The target is lipoate--protein ligase from Thermoprotei.

Target sequence: MKVVVGEVKAQKGVIRTKIACMNKEWRIEFTGDFMVYPEEIVFQLEEELGGSPMTLDYYILKIQTILSKAELFGCTVDDFVSSFQKAFSEASRVCLEY

Starting binder sequence: GPSVREQIEAILVQLFPRLQNPETSADIKAEMLASFVNPDGELDEEKLAALPPAAQRLLRSVFEAYREETGEASAEGFRAWLREELEQ

In silico complex, binder last:
């Protein structure tokens, strides 16, 4: 299993995306100084982003669509997108050949 | 009974039972909780109704404690007071 990380500085702190990959399956986790209310929205997002790798445009649209249903504190949807893009760039180099 | 701090923490556990993010600051937690107060200084009853009954009762109790201690009823004042309580 390989793990890559993308970080951005949001309004109040760091937003971090982790992508773990093995056997062409990706798992995504978001961490940092933020809250997403209601909580289940971020878990729904992580679950829906996971699985076989997709295009960057697919992920961006999914992040924007799902997080539109939540209130964000300490960050914006763009912070999530930017953090993901950095992790995705690394995952594209490290994971898709694995 | 439980302290105000303990009541605030109990609300957070009710709302975020899975997410134990040690990086989330007191200021962000306070901002999230204060989002339940309308610009007019009243609790947002529709938003509150979506919470578990125990969380509803605790949030009302905590907001009343804030009003009694400070004599104020605003989202901004509540956020600042919550932050101070969480940092103790």
């Amino acid at each position: 299993m390989k793990v890559v990380v993308g970080e951005v500085k949001a309004q109040k702190g760091v937003i971090r995306t982790k992508i773990a990959c093995m056997n062409k399956e990706w798992r995504i986790e978001f961490t940092g100084d933020f809250m997403v209310y209601p909580e289940e929205i971020v878990f729904q997002l992580e679950e829906e982003l996971g699985g076989s790798p997709m295009t960057l445009d697919y992920y961006i649209l999914k992040i924007q669509t799902i997080l539109s249903k939540a209130e964000l504190f300490g960050c914006t949807v763009d912070d999530f997108v930017s953090s993901f893009q950095k992790a995705f760039s690394e995952a594209s180099r490290v994971c898709l050949e694995y | 009974g439980p302290s105000v701090r303990e009541q605030i923490e109990a609300i957070l556990v009710q709302l975020f039972p899975r997410l134990q993010n040690p990086e989330t600051s007191a200021d962000i937690k306070a901002e999230m909780l204060a989002s339940f107060v309308n610009p007019d200084g009243e609790l947002d009853e529709e938003k509150l109704a979506a919470l578990p009954p125990a969380a509803q009762r605790l949030l009302r109790s905590v907001f009343e404690a804030y009003r009694e201690e400070t004599g104020e009823a605003s989202a901004e004042g509540f956020r600042a007071w919550l932050r101070e309580e969480l940092e103790q």

All structures and effects on binding described here come from computation, and none has been tested by experiment.

The first trial mutates the binder with L15I and R18F, and the predicted effect on binding is strongly unfavorable. I15, in helix 1, sits closer against target Y37 than leucine does. In the following loop, F18 keeps arginine's contact with target F43 but loses the backbone hydrogen bond to target E39, and binder S25 loses a hydrogen bond to target D33. The loop may be less well anchored, and the starting design stays.

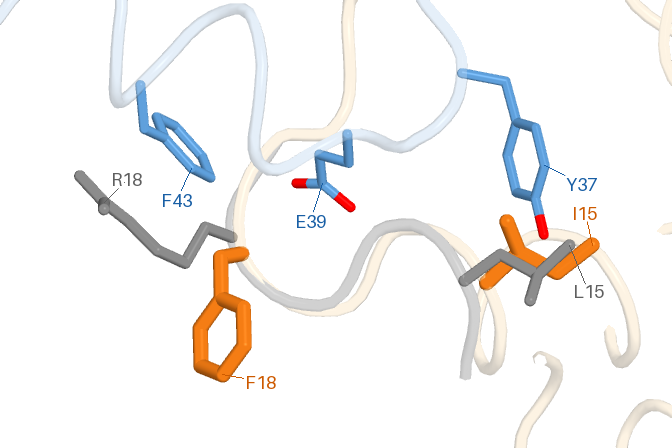
L15I and R18F near target Y37, E39 and F43, with old side chains in gray, new ones in orange and target residues in blue. Each close-up shows one of several predicted models, with close polar atoms joined by dashes; some don't hold up in repeat predictions, and the text doesn't count them.

The next trial combines F16L and M32L, and this variant is predicted to bind far less strongly than the starting design. The loop residue F16 lies across target M35, Y37 and E39, whereas the smaller leucine misses Y37. In helix 2, L32 retains target M35 and F73 and adds Y37. Binder L19 also gains contacts, so the shape of the packing may matter more than its extent.

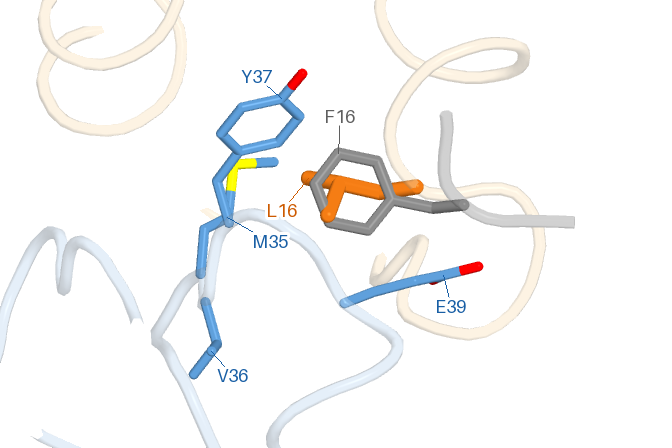
F16L beside target M35, Y37 and E39.

With R18N, L51A and R57A, modeled binding surpasses that of the starting design. N18 keeps the backbone hydrogen bond to target E39 and the contact with target F43, and its amide can donate the added hydrogen bond to E39. The loop residue A51 largely withdraws from target Y37, while position 57, in helix 4, has no lasting target contact either way. The new bond is a plausible contributor, and all three mutations are carried forward.

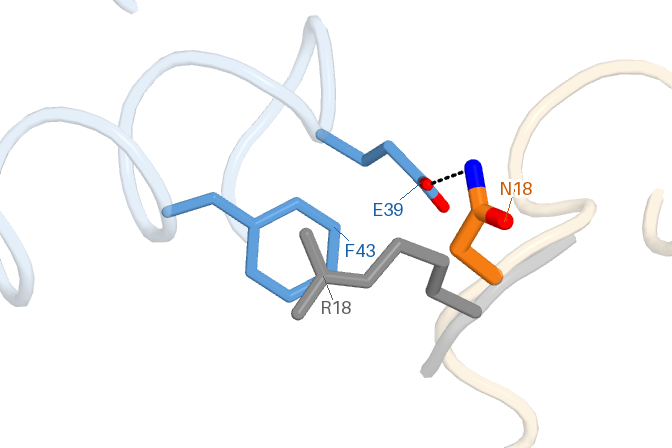
R18N beside target E39 and F43.

The computed effect of P17L with F36D is strongly unfavorable, and the variant has no reliable bound structure. P17 only grazes target E39, but proline may help shape its loop. F36, in helix 2, rests against target Y37, and aspartate would replace that aromatic contact with a charge that is costly to bury.

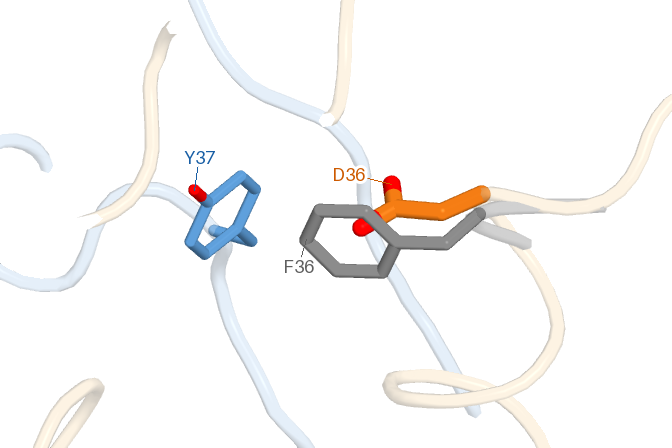
F36D near target Y37, with the variant overlaid on the earlier design's pose.

The D27Y and E31Y variant is expected to bind much more weakly than the best design so far, and its placement on the target is uncertain. Both positions are in helix 2, where D27 forms a salt bridge with target K12 and E31 lies against target F73. Two tyrosines remove the charges and may be too bulky here.

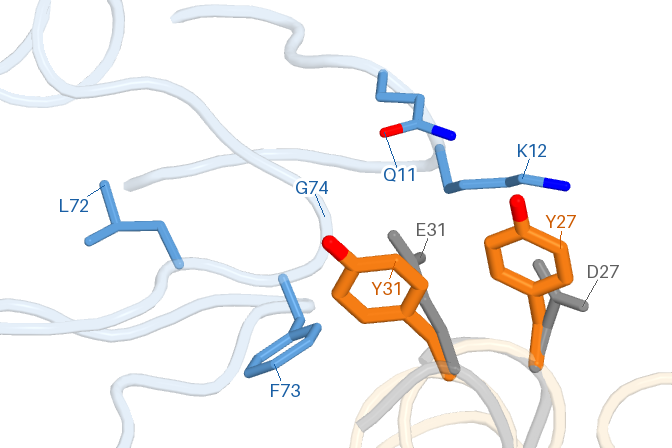
D27Y and E31Y near target K12, F73 and G74, overlaid on the earlier design's pose.

With D27K and E31K at the same positions, predicted binding trails far behind the best design so far. Again no dependable complex emerges. Reversing these charges would put lysine near target K12, so repulsion is a reasonable, though unconfirmed, explanation.

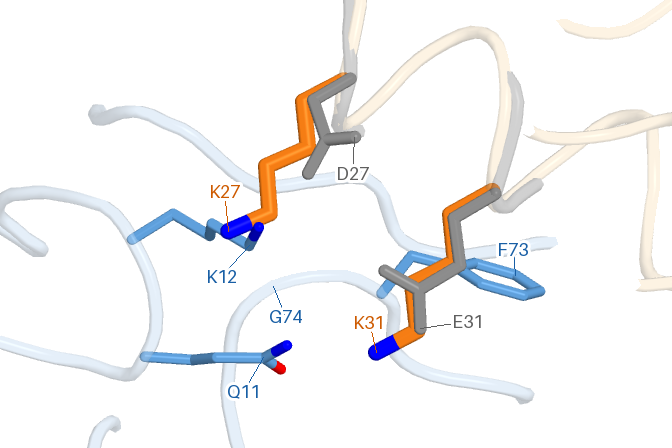
D27K and E31K near target K12 and F73, overlaid on the earlier design's pose.

For N18Y with T24Y, the modeled effect is strongly unfavorable, with no trustworthy binding arrangement. N18 hydrogen-bonds to target E39, while T24 bonds to the backbone of target F34 and touches target M35. Large rings may not fit where this loop runs so close to the target.

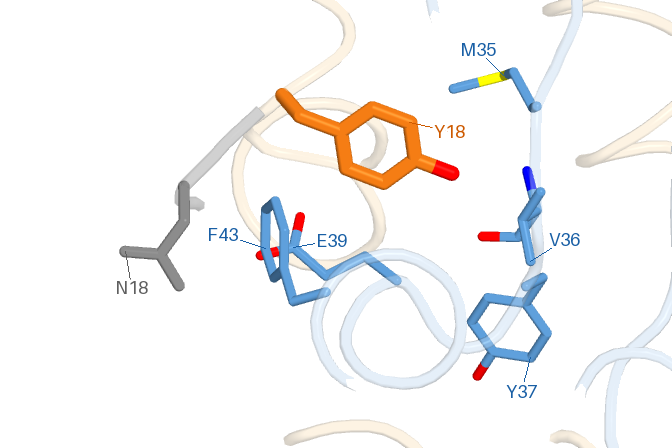
N18Y near target E39 and F43, overlaid on the earlier design's pose.

The variant carrying M32I and K47P is predicted to bind far less strongly than the best design so far. I32 touches target M35 and F73, as methionine does. In helix 3, P47 trades lysine's packing on target Y37 and salt bridge with target E71 for a backbone hydrogen bond to Y37. Binder E23 also loses its salt bridge with target R16, and binder T24 its bond to target F34. Proline often disturbs helices, which might explain changes so far away.

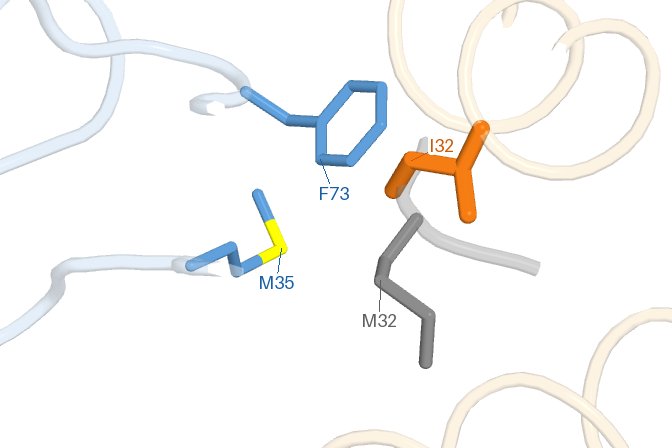
M32I beside target M35 and F73.

With N18D, I28V and F36L, computed binding falls far below the best design so far, and the complex cannot be modeled with confidence. D18 would bring a negative charge to target E39. V28 shortens a helix 2 side chain nestled among target K12, D33, F34, M35, F73 and G74, and L36 removes the ring that meets target Y37. Any of these could contribute.

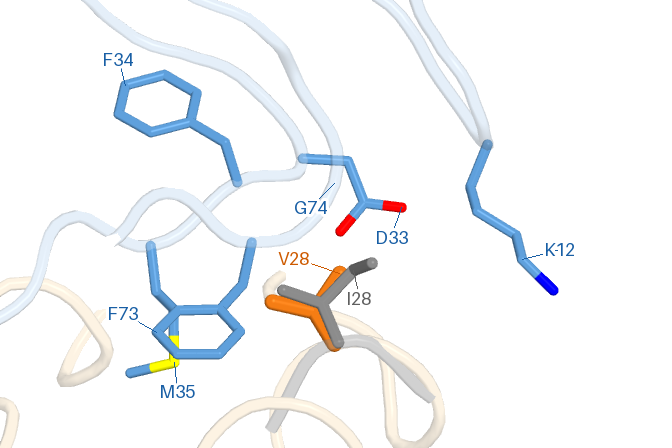
I28V near target K12, F34, M35 and F73, overlaid on the earlier design's pose.

N21H with E23A has essentially no predicted effect. Both original loop residues hydrogen-bond to the backbone of target G32, and E23 also pairs with target R16. These links disappear, as does a bond from binder S25 to target D33, while H21 settles against target F34. That packing may offset the losses. Neither mutation is kept.

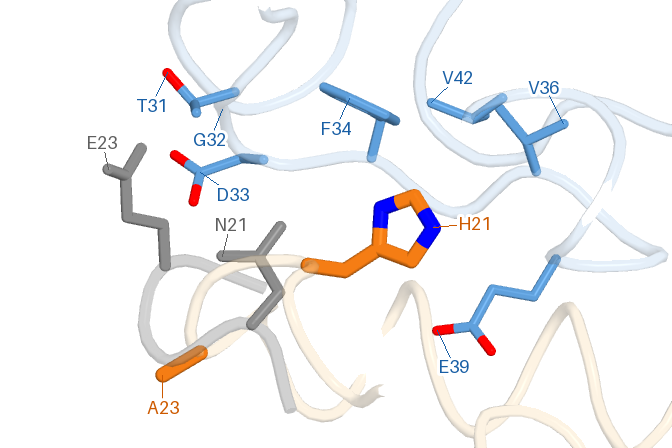
N21H and E23A near target G32, D33 and F34.

The N18R and L19R variant is expected to bind more strongly than the best design so far. The restored R18 keeps its backbone bond to target E39 and lies along E39 and target F43. L19 only brushes these residues, but R19 packs against F43, forms salt bridges with target E29 and E46, and hydrogen-bonds to the backbone of target F30. A long, positive side chain seems well matched to this acidic patch. Both mutations are carried forward.

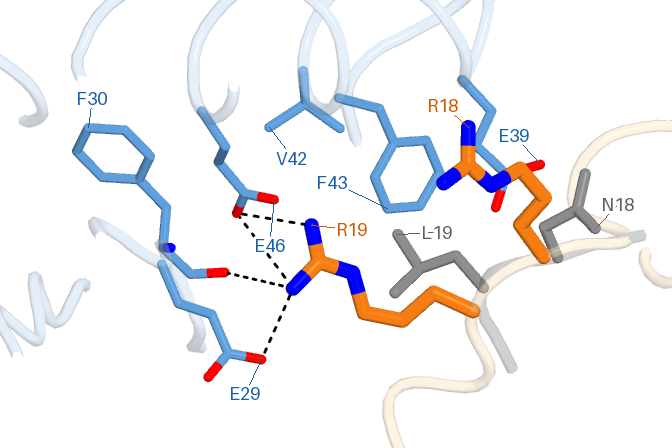
N18R and L19R near target E29, F30, E39, F43 and E46.

With L12Y and A51N, modeled binding resembles that of the best design so far. Y12, in helix 1, makes fuller contact with target M35, and N51 touches and hydrogen-bonds to target Y37. However, binder L15 and F16 lose Y37, and binder R19 loses its bond to target F30. The gains and losses may cancel, and the pair is set aside.

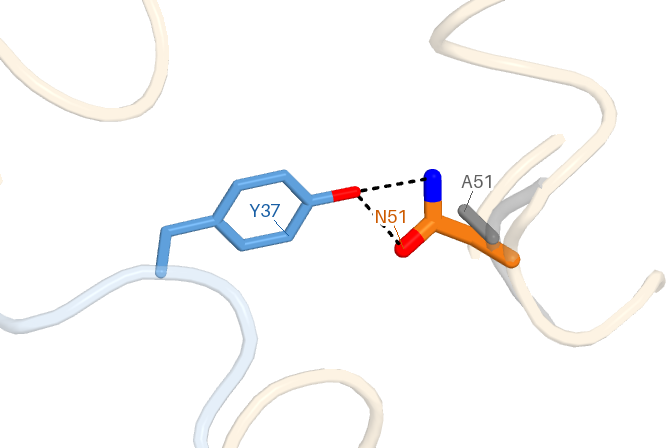
A51N beside target Y37.

The predicted effect of R19Y with K47Y is strongly unfavorable. Y19 spreads over target F34, E39, V42 and F43 and hydrogen-bonds to target E46, while Y47 contacts target Y37 and E71. Yet neutral tyrosines cannot keep the salt bridges to target E29, E46 and E71, and binder E23 loses its bridge to target R16. Extra aromatic packing appears to be a poor exchange for this charge pairing.

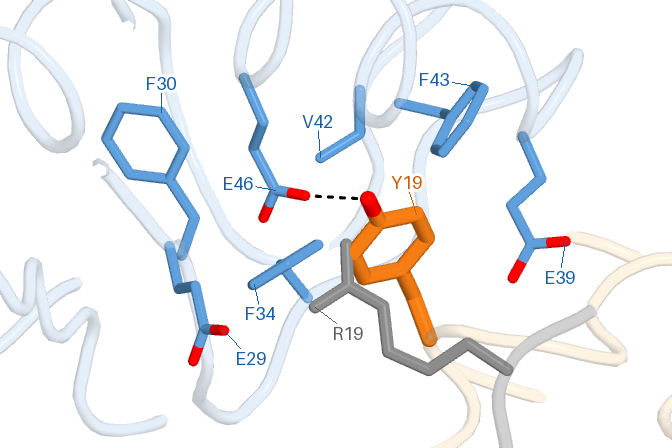
R19Y near target E29, F34, F43 and E46.

The L15Y and E23G variant is computed to bind much less strongly than the best design so far. Y15 touches target Y37, as leucine does. G23 gives up target R16 and G32, and binder T24 loses its bond to target F34. Since E23A was tolerated alongside N21H, the lost salt bridge is unlikely to be the whole explanation. Glycine's flexibility or tyrosine's bulk may matter.

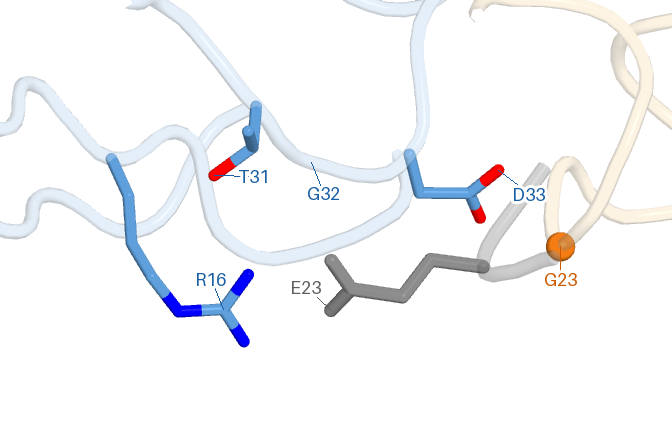
E23G near target R16 and G32.

With R18M and E23D, predicted binding is about level with the best design so far. M18 reproduces arginine's backbone bond to target E39 and its packing on E39 and target F43, suggesting that a charge is optional here. The shorter D23 no longer reaches target R16, and binder R19 loses target E29 and F43, at little apparent cost. These mutations are not retained.

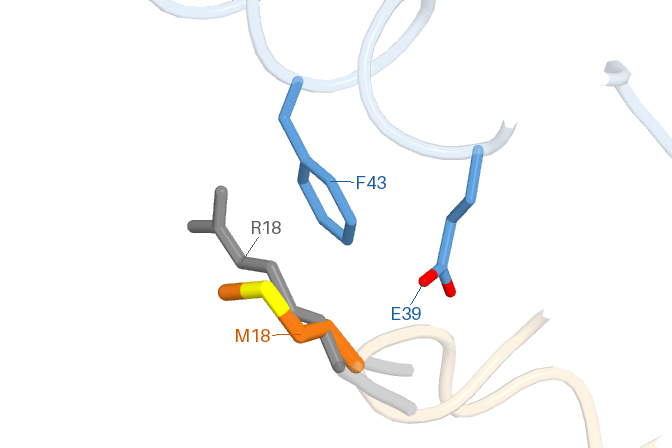
R18M beside target E39 and F43.

D27G with I28T has a favorable modeled effect. G27 gives up the salt bridge with target K12. T28 loses target K12 and G74, but keeps target F34, M35 and F73 and adds a hydrogen bond to target D33. Threonine's methyl and hydroxyl groups may suit this border between nonpolar and polar surface. Binder R19 loses its links to target E29 and F30, so these seem dispensable. Both mutations are carried forward.

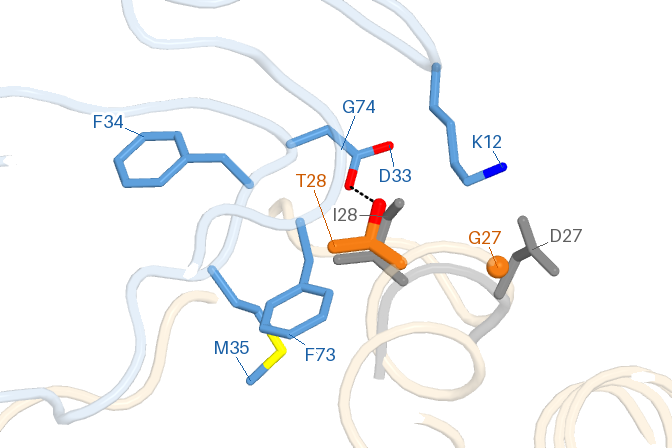
D27G and I28T near target K12, D33, F34, M35 and F73.

The R19T and T28S variant is predicted to bind less strongly than the best design so far. T19 hydrogen-bonds to target E39 but no longer reaches target F43 or E46. S28 keeps the bond to target D33 but, lacking threonine's methyl group, loses target F34, M35 and F73. Both side chains may simply be too short.

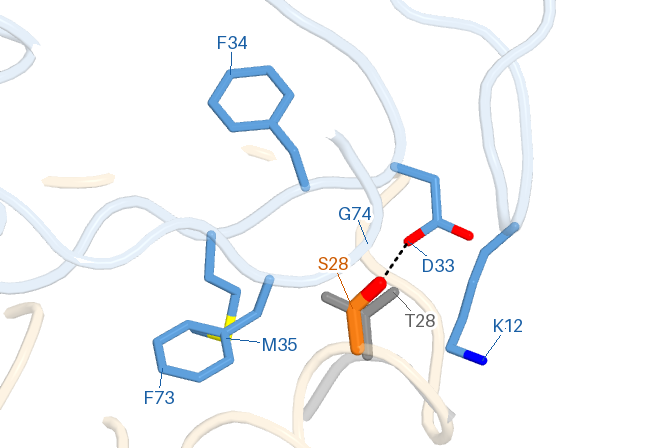
T28S near target D33, F34, M35 and F73.

With A51P and S74D, computed binding matches that of the best design so far. Both are loop positions. P51 only skims target Y37, as alanine does, and binder position 74 stays clear of lasting target contact. The outcome fits their peripheral locations, and neither mutation is kept.

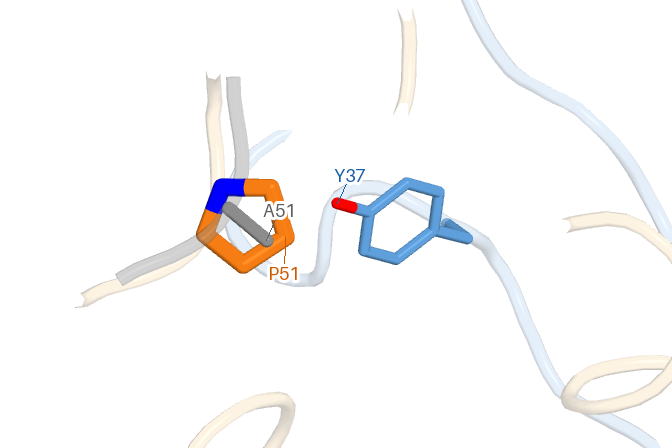
A51P near target Y37.

The best design overall is the one produced by D27G and I28T. It differs from the start by L19R, D27G, I28T, L51A and R57A, and it is predicted to bind far more strongly, with a confidently modeled interface.

Final binder sequence: GPSVREQIEAILVQLFPRRQNPETSAGTKAEMLASFVNPDGELDEEKLAAAPPAAQALLRSVFEAYREETGEASAEGFRAWLREELEQ

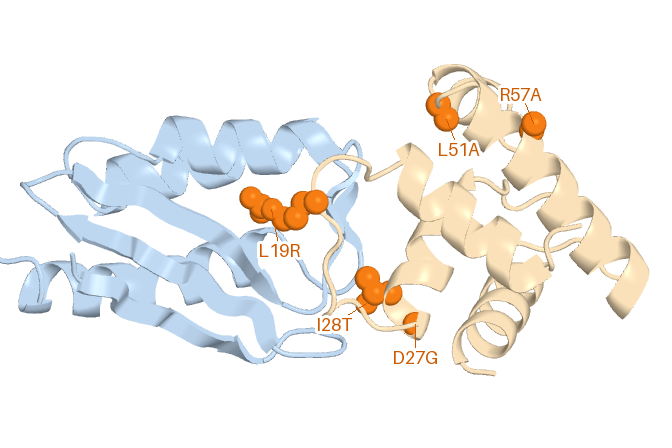
The final complex, with the target in pale blue, the binder in pale orange and side chains that differ from the start as orange spheres.

The predictions favor a binder that covers target M35, Y37 and F73 with nonpolar side chains, chiefly binder L15, F16, M32 and F36. Around this core they favor positive residues at binder positions 19 and 47, facing target E46 and E71, and a small residue at 28 that can both pack and hydrogen-bond to target D33. Position 18 accepts arginine, asparagine or methionine, each preserving the backbone bond to target E39. Binder N21, E23, T24 and S25 hold the loop against target G32 to F34, although 21 and 23 allow some substitution.

Since mutations are always tried together, the warnings apply to combinations. The predictions disfavor those that put aromatic rings at binder positions 18, 19, 24, 27, 31 or 47, replace F16 or F36 with smaller residues, put proline in helix 3, or place like charges opposite target K12 or E39.